# Fitting a minibinder to a DUF6916 protein

A phenylalanine on a β-strand sits at the heart of this binding site, with hydrophobic neighbors and backbone groups available for hydrogen bonding. The target is a DUF6916 domain-containing protein from Ahniella, possibly just one domain of it, and the binder is an 85-residue helical miniprotein.

Target: MLDLQSVAPEQFDAALNTAFNVSTGGSIQLIEVVRLKSPSPRPQAFSLTFSHPSAHLPQGIYELEHESLGKMAIFLTPIQPDKRGRLFEAVFN

Starting binder: SELENILQQIFSQFERIAREYEDDVEAFLIEYDNIIDTLEEMLAQVDDEEDKKLIKIFMKQVDRIGKPYLENYGGDDARRRRRRR

This is the structural model for those sequences.
Amino acid sequence: MLDLQSVAPEQFDAALNTAFNVSTGGSIQLIEVVRLKSPSPRPQAFSLTFSHPSAHLPQGIYELEHESLGKMAIFLTPIQPDKRGRLFEAVFN
Amino acid sequence: SELENILQQIFSQFERIAREYEDDVEAFLIEYDNIIDTLEEMLAQVDDEEDKKLIKIFMKQVDRIGKPYLENYGGDDARRRRRRR
Repeated sequence: MLDLQSVAPEQFDAALNTAFNVSTGGSIQLIEVVRLKSPSPRPQAFSLTFSHPSAHLPQGIYELEHESLGKMAIFLTPIQPDKRGRLFEAVFN
Repeated sequence: SELENILQQIFSQFERIAREYEDDVEAFLIEYDNIIDTLEEMLAQVDDEEDKKLIKIFMKQVDRIGKPYLENYGGDDARRRRRRR
């Protein structure tokens, strides 16, 4: 299980454009890692954007697995779809 | 802990939503209700009393952010409109 309390965006940079398996079935692709400005004491706030061509994932907590990062529990919120398909965002402050 | 991490993720998303919908109170109140529903579902699923306390702390923090928006909209009517959706 990836330790998300101390996770840095650099760990996700290497996973850009790769698939994350969803425990309930299927996979989503990490397409963006964005550094955010935050007053938080954490070293770096950031967001992740995942895509799927058509899957509907309601807002919720998902267990994902990545070949190099291992298993993780991520809170995903659907955001406005675009040309890349349906999009889902996680935020880490 | 894993619970604390997921609660922090939920709160981080809510803070971003609050900034993003600063000028769109209806959209904000929909997302606020969704966040509260998620936290209430989590509260119903845990058995440990310390975990319940932690979830309730986060619920109070979410309410603190949402309260000024409710005051601007007259409260009950905005919440009833959200629930019809």

That phenylalanine is the target's F75. The binder lays its first helix across it and the nearby strands, while its second helix reaches F75 and I61. Every structure and outcome here is computed, and none has been measured.

## E to N at position 4, N to L at position 5

In the first helix, the binder's E4 grazes the target's Q5, and N5 rests against the target's L4 and Q5. The variant looks like a far worse predicted binder than the running best, our starting design. It has no reliable placement, so neither mutation can be singled out.

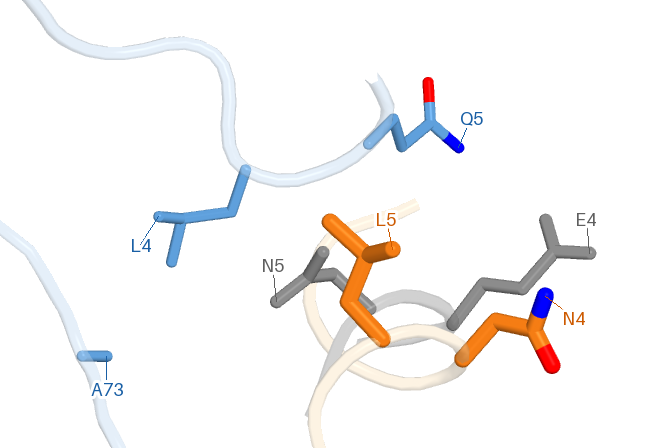
Positions 4 and 5 changing to N and L near target L4, Q5 and A73, with old side chains gray, new ones orange and target residues blue. Dashes in these pictures mark polar contacts in a single prediction; the text counts only contacts that most of the models share.

## E to P at position 4, M to Y at position 42

Binder E4 skims target Q5, while M42, in the second helix, leans on target I61. Under these mutations, predicted affinity moves sharply downward. The binding mode becomes uncertain. Proline may disturb the helix, or tyrosine may be too bulky beside I61.

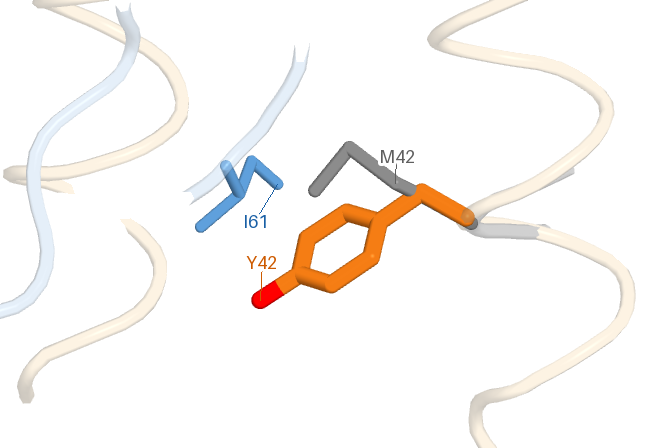
M to Y at position 42 beside target I61, overlaid on the earlier pose.

## I to E at position 6, R to S at position 16

Binder I6 nestles among target I61, A73, I74 and F75. Binder R16 lies against target V91 and forms a salt bridge with E89. It seems from the prediction that this variant binds far less strongly than the running best. No dependable complex emerges. Burying a charge among hydrophobic residues is a plausible cost, though the serine may contribute.

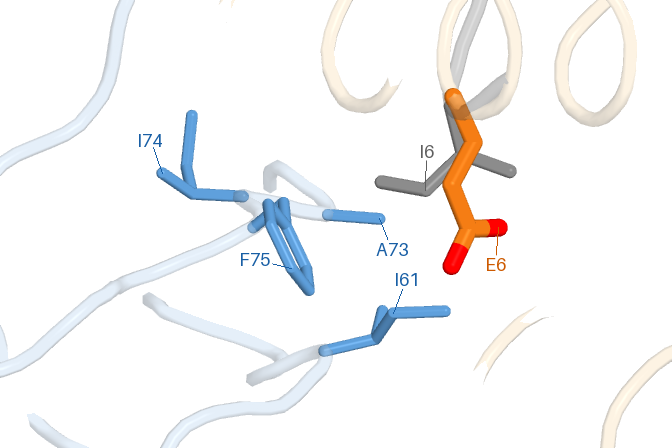
I to E at position 6 among target I61, A73, I74 and F75, overlaid on the earlier pose.

## Q to M at position 9

Binder Q9 hydrogen-bonds to the backbone of target A73 and F75 and touches F92. The variant looks like a worse predicted binder than the running best, and its position is uncertain. Methionine has similar reach but no amide, so the likely loss is those backbone bonds.

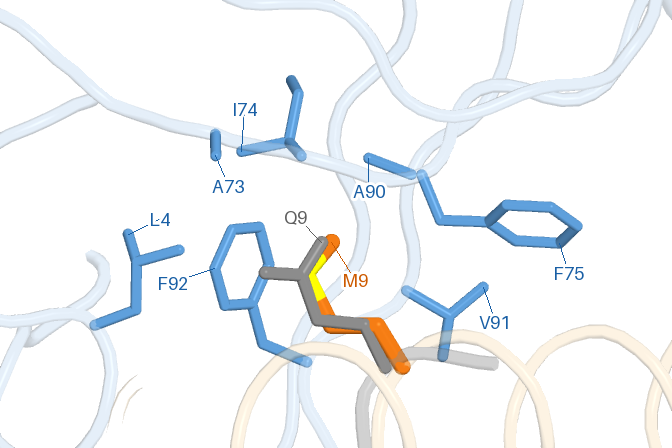
Q to M at position 9 near target A73, F75 and F92.

## E to T at position 31, I to T at position 35

In the second helix, binder E31 brushes target Q59, and I35 covers part of F75. Under these mutations, computed affinity moves downward. With no trustworthy pose, we can only suspect that threonine covers F75 poorly, or that two threonines weaken the helix.

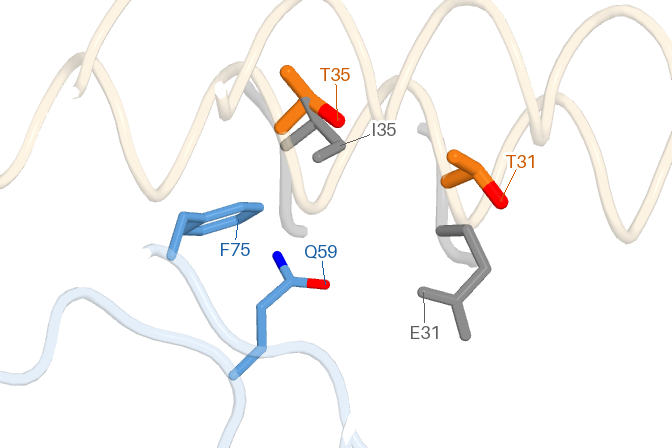
Threonines replacing E31 and I35 near target Q59 and F75.

## S to I at position 12, N to A at position 34

Binder S12 sits against target V91 and N93, hydrogen-bonding to the latter's backbone. Binder N34 hardly reaches target Q59. It seems that this variant binds less strongly than the running best in the model. Its placement is unresolved. Branched isoleucine may crowd a close approach, although the alanine cannot be ruled out.

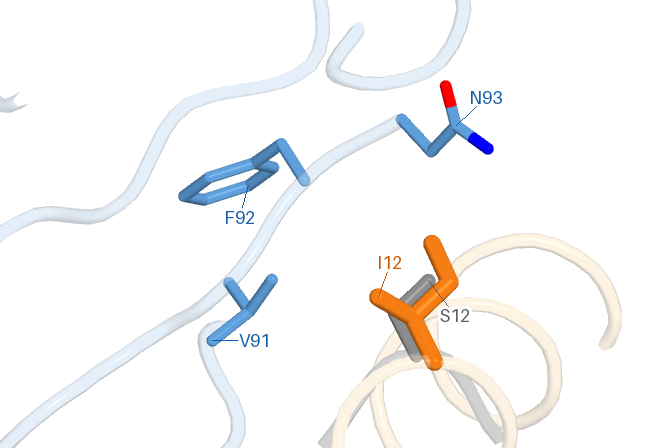
S to I at position 12 beside target V91, F92 and N93.

## Q to E at position 9, R to V at position 16

Binder Q9 grips the backbone of target A73 and F75, and R16 meets E89 and V91. The variant looks like a far worse predicted binder than the running best, with no convincing pose. Glutamate keeps glutamine's shape but cannot donate a hydrogen bond, which may matter here. Valine could share the blame.

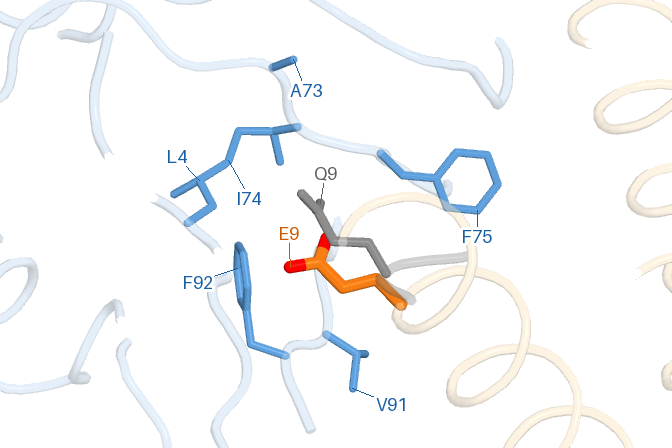
Q to E at position 9 near target A73, F75 and F92, overlaid on the earlier pose.

## Q to F at position 13, I to W at position 35

Binder Q13 touches target F75, T77 and V91, and hydrogen-bonds to T77 and the E89 backbone. Binder I35 also contacts F75. Under these mutations, modelled affinity moves steeply downward. The model finds no reliable fit. Either ring might overcrowd F75, and phenylalanine also gives up the hydrogen bonds.

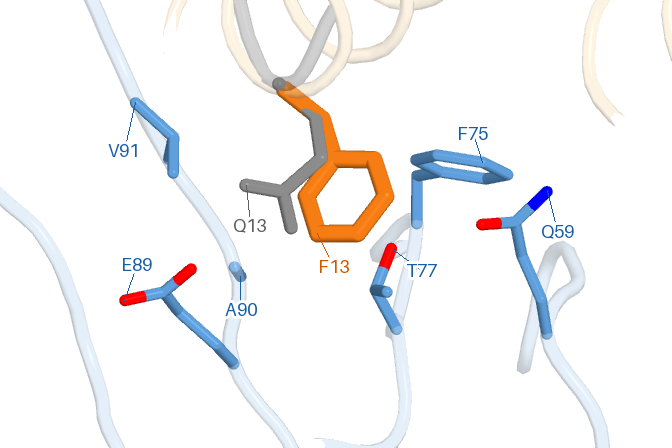
Q to F at position 13 near target F75, T77, E89 and V91, overlaid on the earlier pose.

## S to T at position 1, Q to Y at position 9

The binder's terminal S1 only grazes target Q5, while Q9 bonds to the strand carrying A73 and F75. It seems that this variant binds far less strongly than the running best, as computed. The pose is again uncertain. Tyrosine is the likelier culprit, since it replaces a well-placed amide with a large ring.

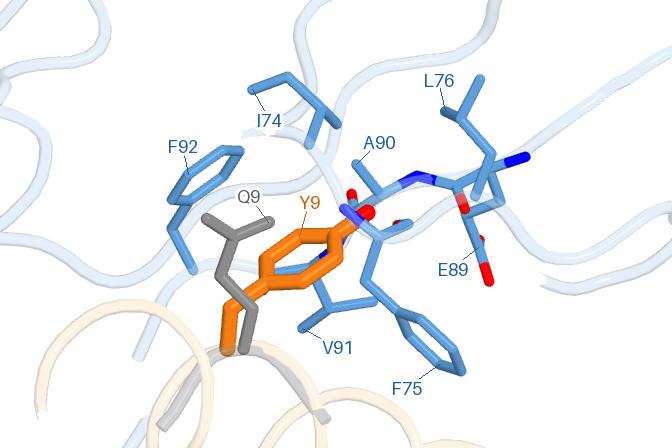
Q to Y at position 9 near target I74, F75 and F92, overlaid on the earlier pose.

## R to Y at position 16

Binder R16 pairs with target E89 and lies along V91. The variant looks like a far worse predicted binder than the running best. Without a dependable pose the cause is unclear: tyrosine removes the salt bridge, but its long, rigid ring may simply fit badly.

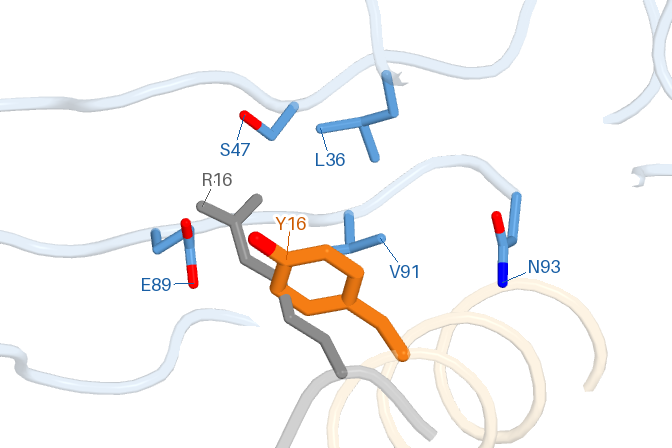
R to Y at position 16 near target L36, E89 and V91.

## N to S at position 5

Binder N5 rests against target L4 and Q5. Under this mutation, predicted affinity moves upward, and the variant becomes the running best. Serine touches both residues only lightly, and binder E2 gains a contact with target A73. A smaller side chain may let this end of the helix settle better.

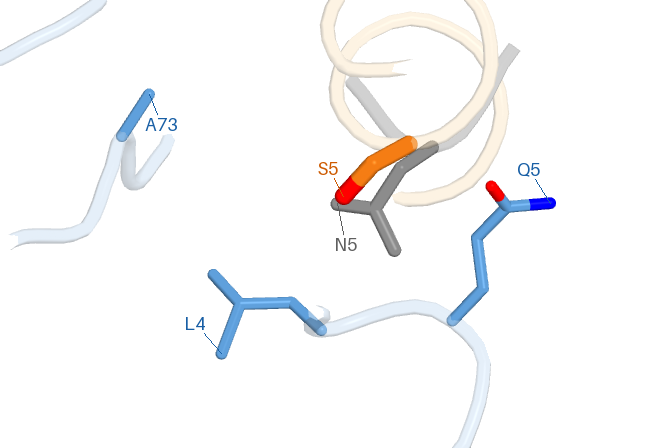
N to S at position 5 near target L4, Q5 and A73.

## Q to R at position 8

Binder Q8 makes glancing contact with target Q5 and R42. It seems that this variant binds about as strongly as the running best in the prediction, so Q8 stays. Arginine skims only Q5, suggesting that this position contributes little with either residue.

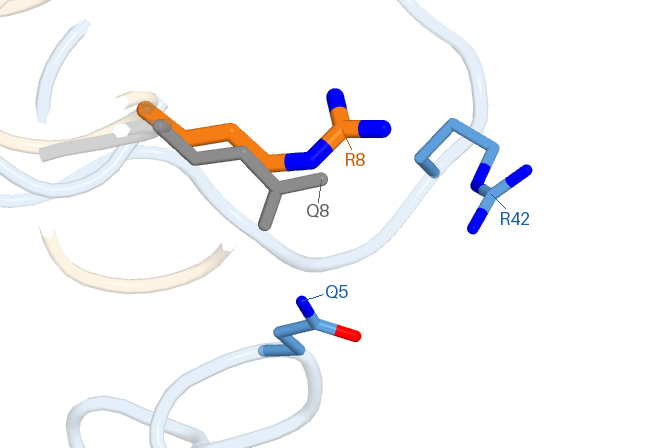
Q to R at position 8 near target Q5 and R42.

## S to A at position 12

In the running best, binder S12 touches target V91 and N93 but no longer makes its hydrogen bond. The variant looks like a better predicted binder than the running best and is carried forward. Alanine keeps the same contacts. It probably helps by favoring the helix and shedding an unpaired hydroxyl while staying small.

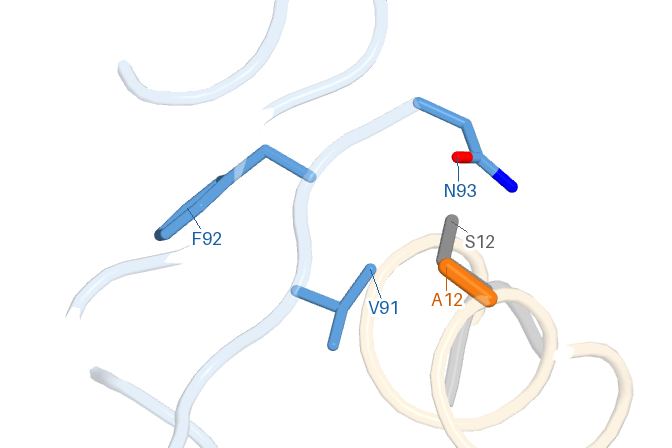
S to A at position 12 beside target V91, F92 and N93.

## E to K at position 4, F to Y at position 58

Binder E4 now touches and hydrogen-bonds to target Q5. F58, in the third helix, has no lasting target contact. Under these mutations, computed affinity moves upward, and both are kept. K4 stays against Q5 without the hydrogen bond, and Y58 remains off the interface. The contacts do not explain the gain or show which mutation supplies it.

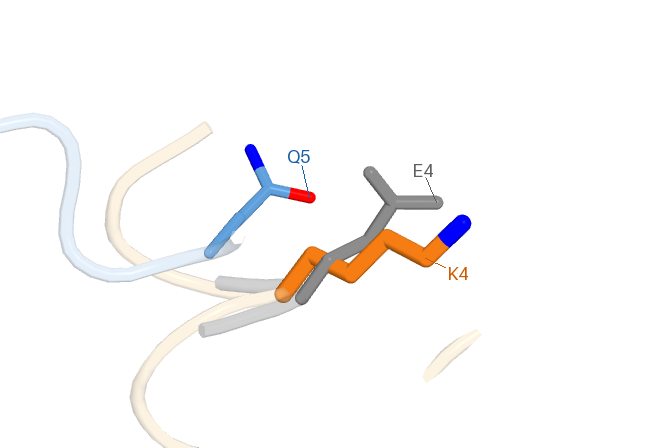
E to K at position 4 beside target Q5.

## R to H at position 16, E to K at position 40

Binder R16 still touches target V91 and holds its salt bridge to E89, while E40, in the second helix, has no steady partner on the target. It seems that this variant binds more strongly than the running best in the model, and both mutations are carried forward.

H16 loses the salt bridge and settles against target L36 and V91, while K40 stays clear of the target. Binder A12 picks up target F92, Q13 gains contact with V91, and S5 loses L4. The salt bridge is evidently dispensable here. A compact ring may fit where tyrosine does not, though K40 may also contribute.

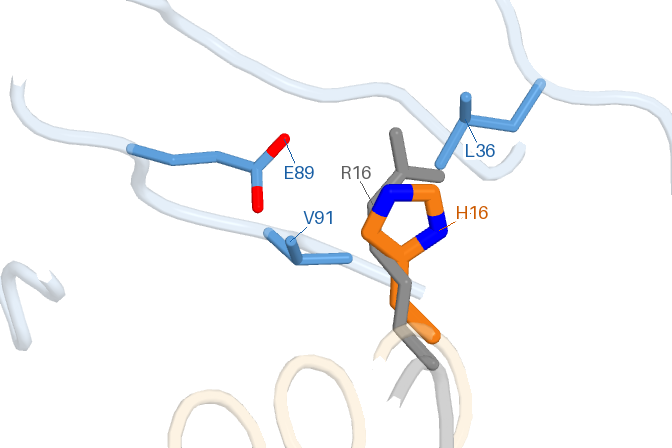
R to H at position 16 near target L36, E89 and V91.

## E to I at position 2

Binder E2 touches target A73 and lies near the like-charged E63. The variant looks like neither a better nor a worse predicted binder than the running best, so E2 stays. Isoleucine contacts target M1 instead. Relief from repulsion may be offset by leaving A73.

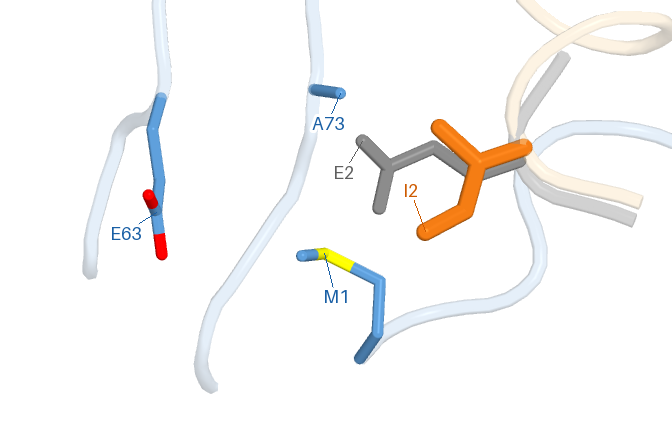
E to I at position 2 near target M1, E63 and A73.

## What this target wants

The best design overall carries K4, S5, A12, H16, K40 and Y58. It has a confidently modelled interface and is predicted to bind far better than the start.

Final binder: SELKSILQQIFAQFEHIAREYEDDVEAFLIEYDNIIDTLKEMLAQVDDEEDKKLIKIYMKQVDRIGKPYLENYGGDDARRRRRRR

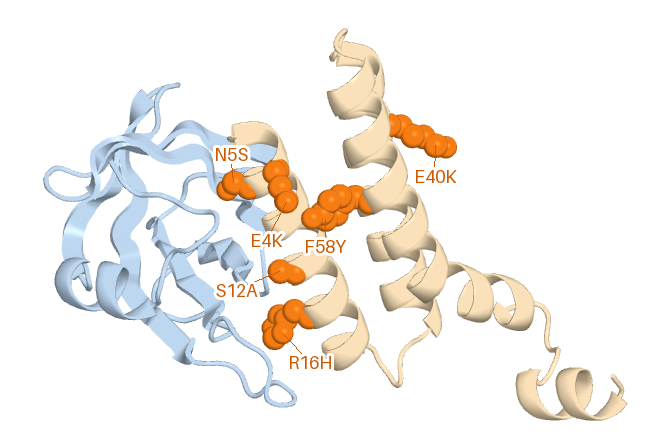
The final complex, with the target pale blue, the binder pale orange and side chains that differ from the start as orange spheres.

The predictions favor glutamine at binder position 9, bonding to the backbone of target A73 and F75. Around it, they favor keeping aliphatic I6, I10, I35 and M42 over the hydrophobic patch formed by target I61, A73, I74 and F75. Q13 spans target F75, T77 and V91, and E15 hydrogen-bonds to N93. Of these positions, only 9 is tested alone, and 10 and 15 are never varied.

Small side chains are favored at binder positions 5 and 12, specifically serine and alanine. At 16, histidine against target L36 and V91 does well, at least alongside K40. Positions 2 and 8 tolerate the substitutions tried.

The predictions argue against replacing Q9 or putting tyrosine at 16. On the weaker evidence of paired mutations, they also discourage a charge at 6, proline at 4, threonine at 35, and extra bulk at 12, 13, 35 or 42.